The binder covers a surface of phosphoglycolate phosphatase, from an unclassified Fibrobacter, where a long helix lies beside a cluster of loops and short helical turns. Small hydrophobic side chains sit there among polar and charged ones.

Target sequence: MPNALIFDLDGTLWDTVAPLTLIWNQVFERNNTGKVISEDDLRNVMGKNLQEIGRIYFPDMAEERRADIFSQCAVAHCAYLKEHGAPLFFEKSFMEQLAAKYELFIVSNCPCGYIEAFLESQNLQKCFKDYEMSGRTGKSKGENIKAVMERNGCQNSVYIGDTVGDETAARAAGIPFIHAAYGFGTAENPDAVIQNLNELPEILEKIF

Starting minibinder, 69 residues: MAWFDNLTPPEREVFEAQMAALQRIMDENGLDDDDELLEYAREFGLGGEKAFPVMLFRAYRRYLRRRGR

Predicted structure:
Amino acid sequence: MPNALIFDLDGTLWDTVAPLTLIWNQVFERNNTGKVISEDDLRNVMGKNLQEIGRIYFPDMAEERRADIFSQCAVAHCAYLKEHGAPLFFEKSFMEQLAAKYELFIVSNCPCGYIEAFLESQNLQKCFKDYEMSGRTGKSKGENIKAVMERNGCQNSVYIGDTVGDETAARAAGIPFIHAAYGFGTAENPDAVIQNLNELPEILEKIF
Amino acid sequence: MAWFDNLTPPEREVFEAQMAALQRIMDENGLDDDDELLEYAREFGLGGEKAFPVMLFRAYRRYLRRRGR
Repeated sequence: MPNALIFDLDGTLWDTVAPLTLIWNQVFERNNTGKVISEDDLRNVMGKNLQEIGRIYFPDMAEERRADIFSQCAVAHCAYLKEHGAPLFFEKSFMEQLAAKYELFIVSNCPCGYIEAFLESQNLQKCFKDYEMSGRTGKSKGENIKAVMERNGCQNSVYIGDTVGDETAARAAGIPFIHAAYGFGTAENPDAVIQNLNELPEILEKIF
Repeated sequence: MAWFDNLTPPEREVFEAQMAALQRIMDENGLDDDDELLEYAREFGLGGEKAFPVMLFRAYRRYLRRRGR
């Protein structure tokens, strides 16, 4: 019975900053906002919710208009990623090798359809056995991790993510947390740290 | 003019899937309106009115109400 690896998505498996910056600027322009953001501007707000980001970028704009603009961003961004993808943090052959030894899963706080967009755009459907997302279930990340583990009969699992929110979710699910330091956030007390995904095989031999 | 009228086919597919998911969540949890959905989303760390799919759902329901539905 293979050990299970459960991944977060944005900041762990793929880097969405460039496409997100592109799409948000297009939406900002067609709504005549006068706002142009850089990739660094976006990195500074990664991990915040859209209302917080809207207050940062458009402090004098009416809340209804901010909600309208960011709703457009949401739809356009997901559609773009489904068609074009984003840069991966790994070579596809590495993930195929990992899937030959472990059962691979994705659990993320993302809209319904987002993980499918990742898998389709990258042609990775055969590498990942199952996935779950908050946008489909309305549940917390920790609850979705537990659900994926239970319905797949997982006995030994780890969660790999890039933020303190990922660490909290792993703890709630009762499994070790591996911090992807190359991602967008920080961790407080991870069970291990990786600087790139290629470090996983050695670390996993110690954890399992 | 509402931006919902100008979605490309890929955008419409994404949008409709997200709206259907939120409606299902409302139905499964006995949530009758937007305020209850926001409270549910806040309780589960989705940010209430701040959650990406929740913001879309609220905007869409306002759009439908304006069109007489």

All structures and outcomes here are a model's predictions, plausible but untested by experiment. Substitutions are always in the binder, and each candidate is compared with the parent sequence, the best design so far.

What does E to F at position 11, in helix 2, do?

Result: The candidate ranks far worse. Glutamate lies against target V75 and A76, whereas the variant cannot be placed reliably. The ring may be too bulky here.

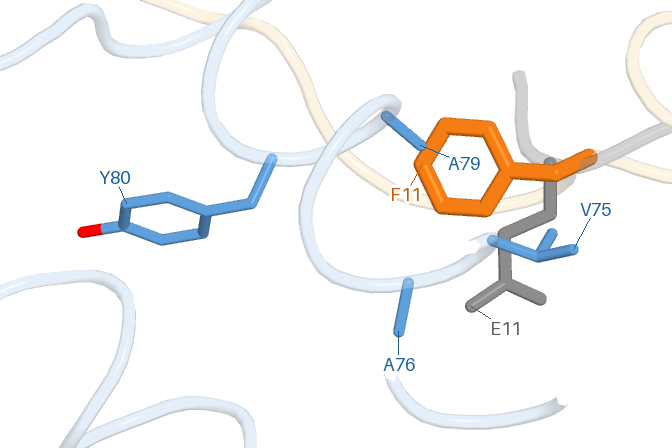
E to F at position 11, overlaid on the earlier pose near target V75 and A76, with the old side chain gray, the new orange and target residues blue. In every panel, a dashed line is a polar contact in that particular model; the description keeps to bonds found in a majority of the models.

What about E to K at position 13 with P to A at position 53?

Result: The modelled interaction gets weaker, with no dependable pose. Glutamate forms a salt bridge with target K82, which lysine would probably repel. The proline has no lasting target contact, but its loss may also matter.

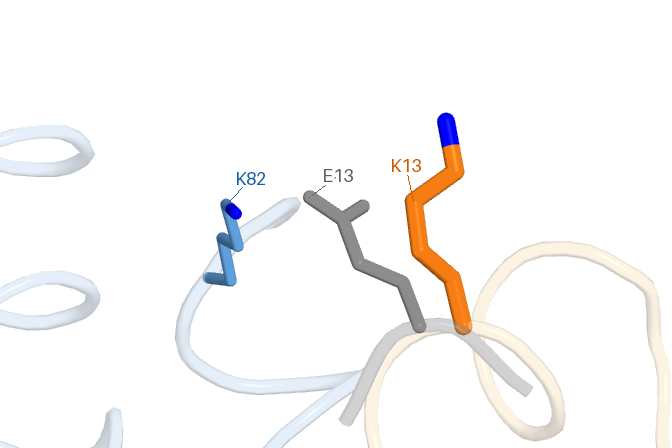
E to K at position 13, beside target K82.

How does helix 4 take L to M at position 46 and L to A at position 56?

Result: The ranking is essentially unchanged, so the parent sequence stays. Methionine keeps leucine's contact with target G138. Alanine gives up target V75 and only grazes S71, while binder F52 gains target F70.

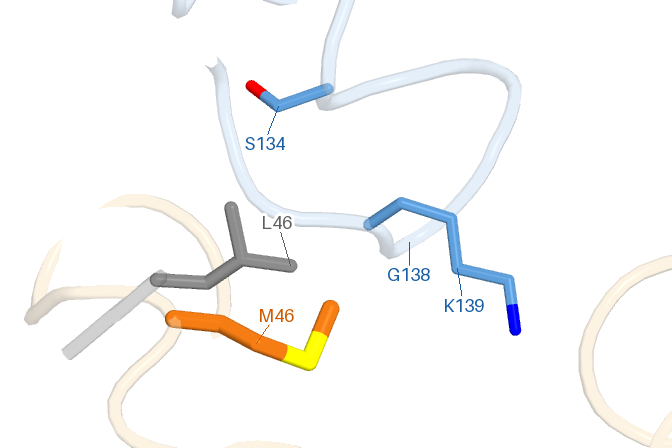
L to M at position 46, near target S134, G138 and K139.

What follows from A to F at position 21, R to Q at position 24, I to W at position 25 and E to Q at position 49?

Result: This candidate ranks worse, and its placement is uncertain. In the parent sequence, A21 meets target C112, R24 hydrogen-bonds to the backbone of target R136, and I25 covers target R136 through G138; binder E49 has no steady partner. Two large rings may crowd this patch.

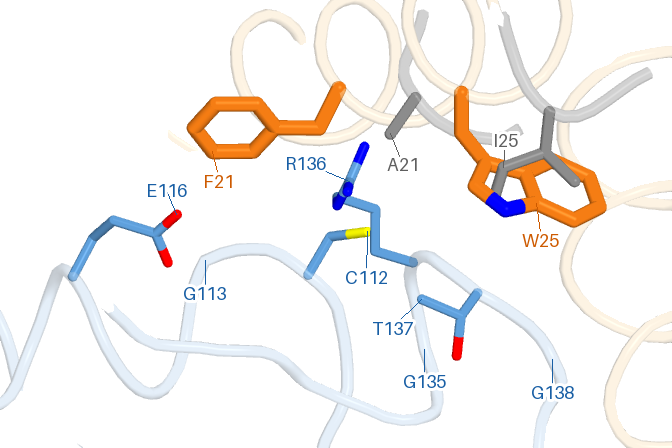
I to W at position 25 and A to F at position 21, near target C112 and G135 through G138.

And F to Q at position 44, in helix 3?

Result: The design is predicted to bind far more tightly and becomes the parent sequence. Phenylalanine presses against charged target E143, whereas glutamine lightly brushes it and G138 through S140. A polar side chain probably suits these surroundings better. Binder A51 also gains target N109 and C110, though helix 4 loses some other packing.

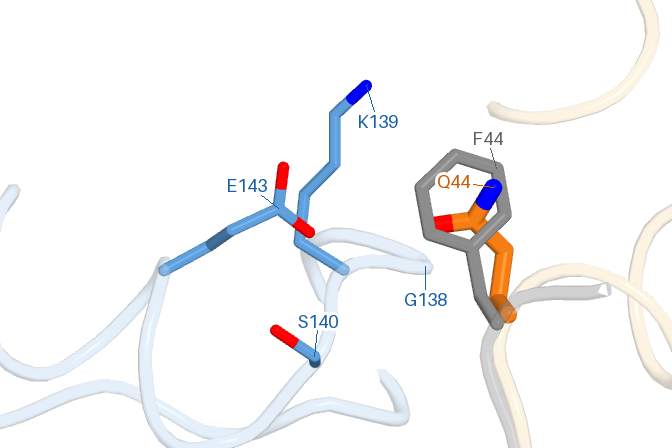
F to Q at position 44, near target K139, S140 and E143.

What happens with A to S at position 21 and L to Y at position 46?

Result: The pair ranks far worse. Serine keeps target C112 and adds a hydrogen bond to the G135 backbone, but tyrosine loses leucine's contact with target S134, and binder A51 leaves target N109 and C110. The larger ring may displace helix 4.

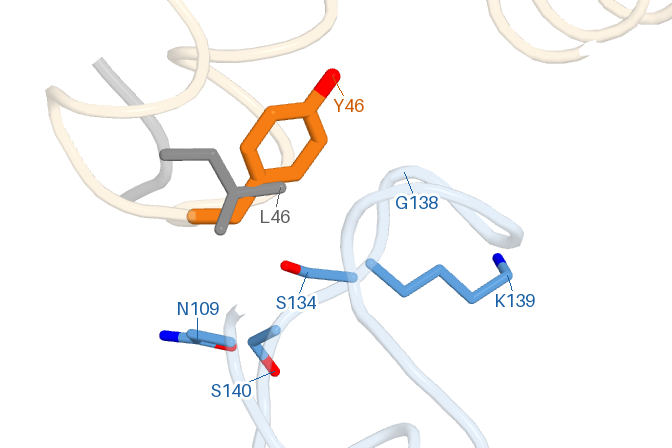
L to Y at position 46, near target S134 and G138.

How do I to M at position 25 and A to L at position 51 fare?

Result: The modelled interaction gets much weaker. Methionine retains target G138 but loses T137, and leucine finds no stable partner where alanine fits against target N109 and C110. Binder R24 also loses its hydrogen bond to target R136.

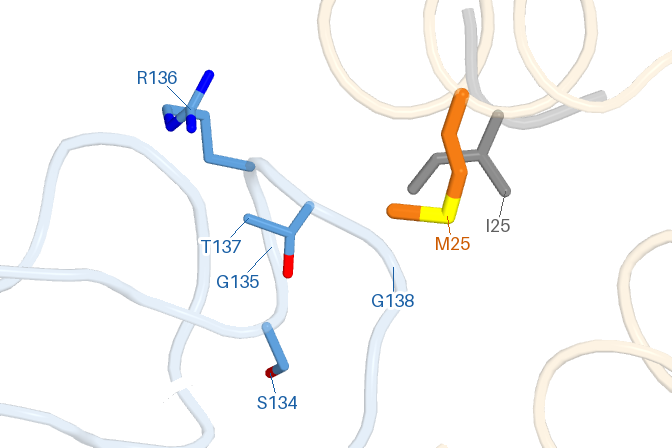
I to M at position 25, near target T137 and G138.

What about A to F at position 51 alone?

Result: It ranks worse. The ring lies on target H77 and P111 instead of N109 and C110, suggesting that alanine's spot has little spare room.

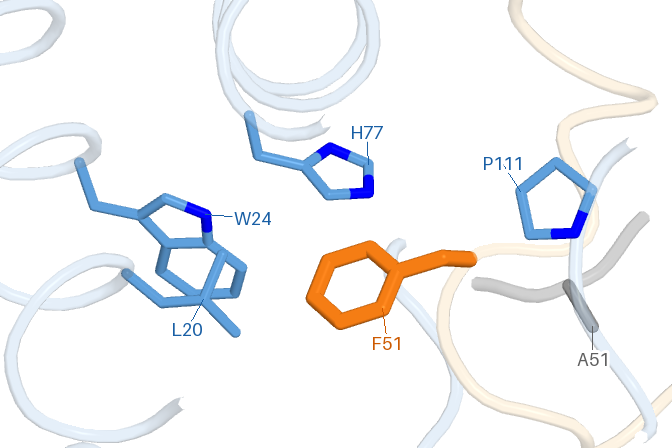
A to F at position 51, near target H77 and P111, with the old binder overlaid on the new pose.

Where do P to A at position 10 and F to L at position 15 lead?

Result: The candidate ranks better, and both substitutions carry forward. Position 10 skims target A79 either way, and leucine touches target V75 more lightly than phenylalanine. Binder M55 and L56 gain target A67 and V75, respectively, so the smaller side chain may let helix 4 settle closer, though neither substitution is tested alone.

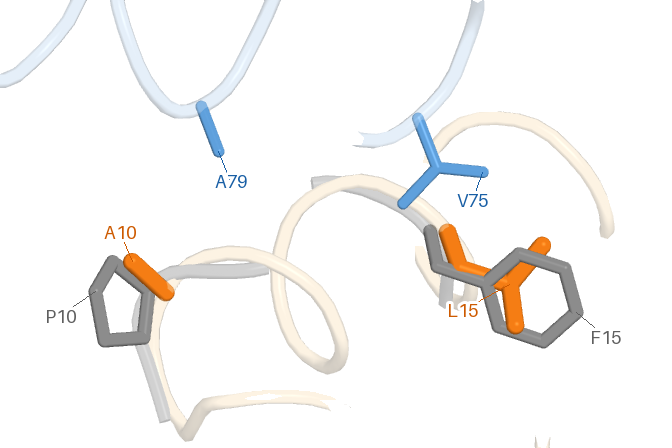
P to A at position 10 and F to L at position 15, near target V75 and A79.

What comes of L to F at position 46 with L to M at position 56?

Result: The design is predicted to bind more weakly. Methionine keeps target S71 and V75, and phenylalanine adds target G135. However, the binder shifts, and its R24 and Y40 lose hydrogen bonds to the target backbone, which may outweigh the added packing.

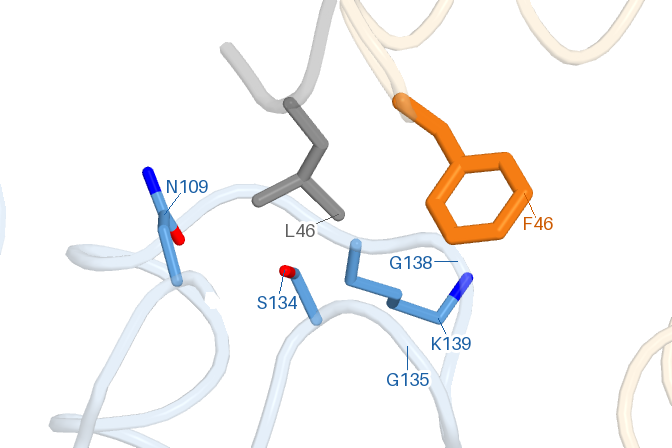
L to F at position 46, near target S134, G135 and G138.

How about W to R at position 3 with F to Y at position 52?

Result: This ranks far worse. Tryptophan, in helix 1, hydrogen-bonds to target D68 and spreads over S71, Q72 and V75; arginine merely rests against D68. Tyrosine trades target G138 for L50, A74 and P111 as the binder moves, and the salt bridge to target K82 breaks.

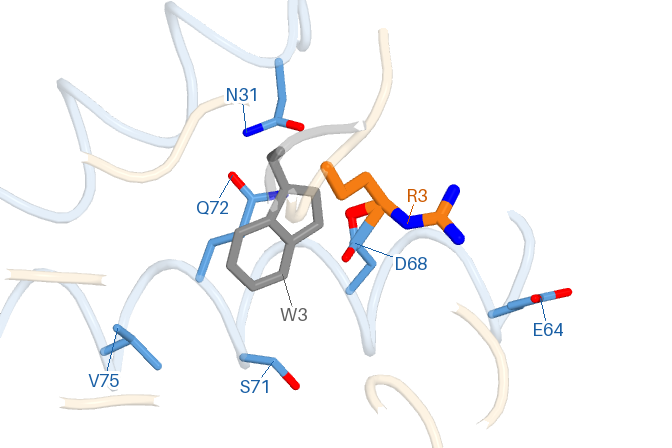
W to R at position 3, near target D68, S71, Q72 and V75.

What if we combine Q to H at position 18, A to G at position 21, G to E at position 48 and F to Y at position 52?

Result: The modelled interaction gets stronger, making this the parent sequence. In a shifted pose, histidine keeps target P111, adds C78 and hydrogen-bonds to the C112 backbone, while glycine eases off C112. Glutamate hydrogen-bonds to target N49, despite the like charge of target E52 nearby. Tyrosine nestles among target L50, Q51, R66, A67 and F70 and hydrogen-bonds to E63. The same tyrosine appears in the previous candidate, so its value may depend on its companions.

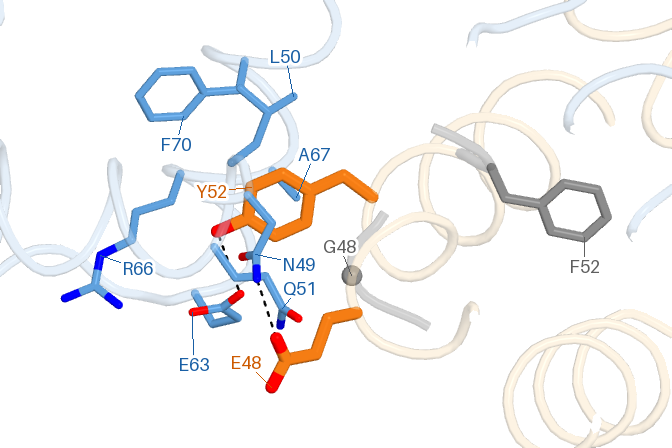
F to Y at position 52 and G to E at position 48, near target N49, E63 and F70, with the old binder overlaid on the new pose.

What does A to V at position 17 do?

Result: The candidate ranks about level and is not kept. Valine firms up alanine's faint contact with target C112, but binder E11 loses target A79.

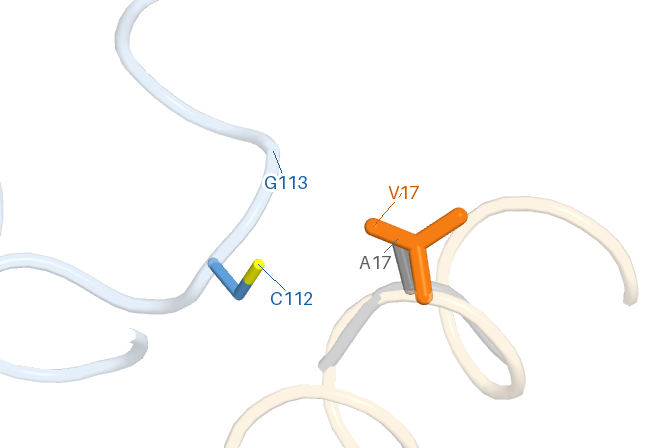
A to V at position 17, near target C112 and G113.

And Q to H at position 44?

Result: Predicted binding hardly changes, and glutamine stays. Both side chains lie against target K139. Histidine adds a hydrogen bond to target E143 while binder Y40 loses one to K139, possibly an even trade.

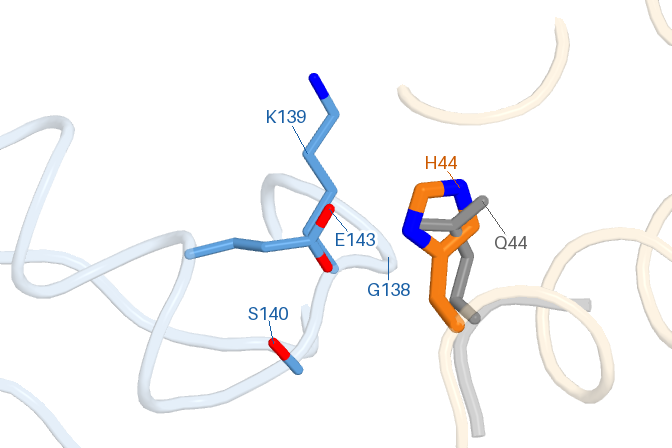
Q to H at position 44, near target K139 and E143.

What happens with E to K at position 48 and Y to R at position 52?

Result: The design is predicted to bind far more weakly. Hydrogen bonds to target N49 and E63 disappear, as does the one from binder K50 to target S134. Arginine keeps some of tyrosine's packing and bonds to target S71, apparently too little to compensate.

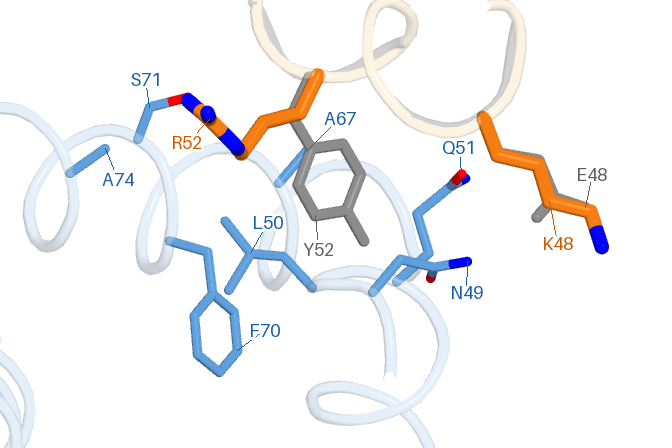
Y to R at position 52 and E to K at position 48, near target N49, F70 and S71.

How do H to F at position 18 and Y to F at position 52 compare?

Result: Together they rank worse. Phenylalanine 18 adds target A74 and V75 but cannot hydrogen-bond to the C112 backbone, and phenylalanine 52 holds no consistent contact. The polar groups on the original rings probably help seat them.

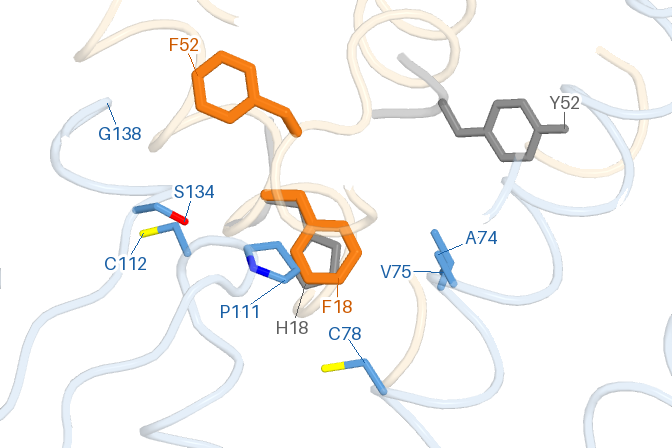
Y to F at position 52 and H to F at position 18, near target C78, P111 and C112, with the old binder overlaid on the new pose.

What about W to Q at position 3, Y to I at position 40, L to A at position 46 and L to F at position 56?

Result: The modelled interaction gets weaker. Glutamine preserves the hydrogen bond to target D68 but loses S71 and V75, while isoleucine and alanine let go of target G138 and K139. Phenylalanine adds target D68 and Q72, seemingly not enough to offset these losses.

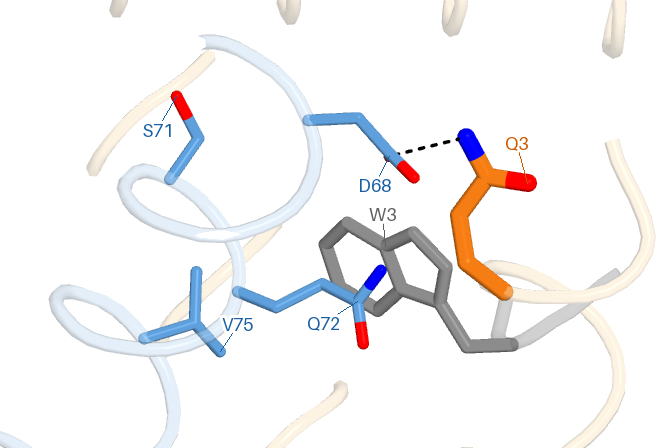
W to Q at position 3, near target D68, S71, Q72 and V75.

The best design overall is the parent sequence carrying A10, L15, H18, G21, Q44, E48 and Y52. It ranks far better than the start, and its interface is predicted with confidence.

Final sequence: MAWFDNLTPAEREVLEAHMAGLQRIMDENGLDDDDELLEYAREQGLGEEKAYPVMLFRAYRRYLRRRGR

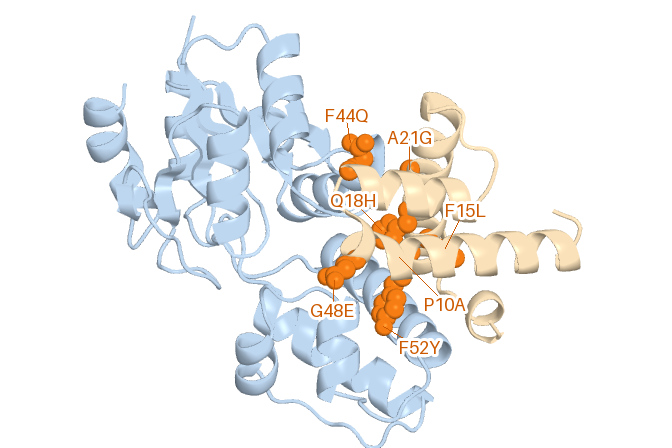
The final complex, with the target pale blue, the binder pale orange and side chains that differ from the start as orange spheres.

So what does this target want from a binder? Along its long helix, the predictions favor a broad tryptophan at position 3, glutamate at 11 against target V75, and an acid at 13 facing target K82. By the target's G138 and K139, they favor isoleucine at 25, tyrosine at 40, leucine or methionine at 46 and, most clearly, a polar glutamine or histidine at 44. Hydrogen-bonding side chains at 18, 48 and 52 are favored as a set with glycine at 21, and alanine at 10 as a pair with leucine at 15.

The predictions argue against phenylalanine at positions 11, 44 and 51. Less certainly, because these substitutions come in groups, they also discourage aromatic rings at 46 and positive charges at 3, 13, 48 and 52.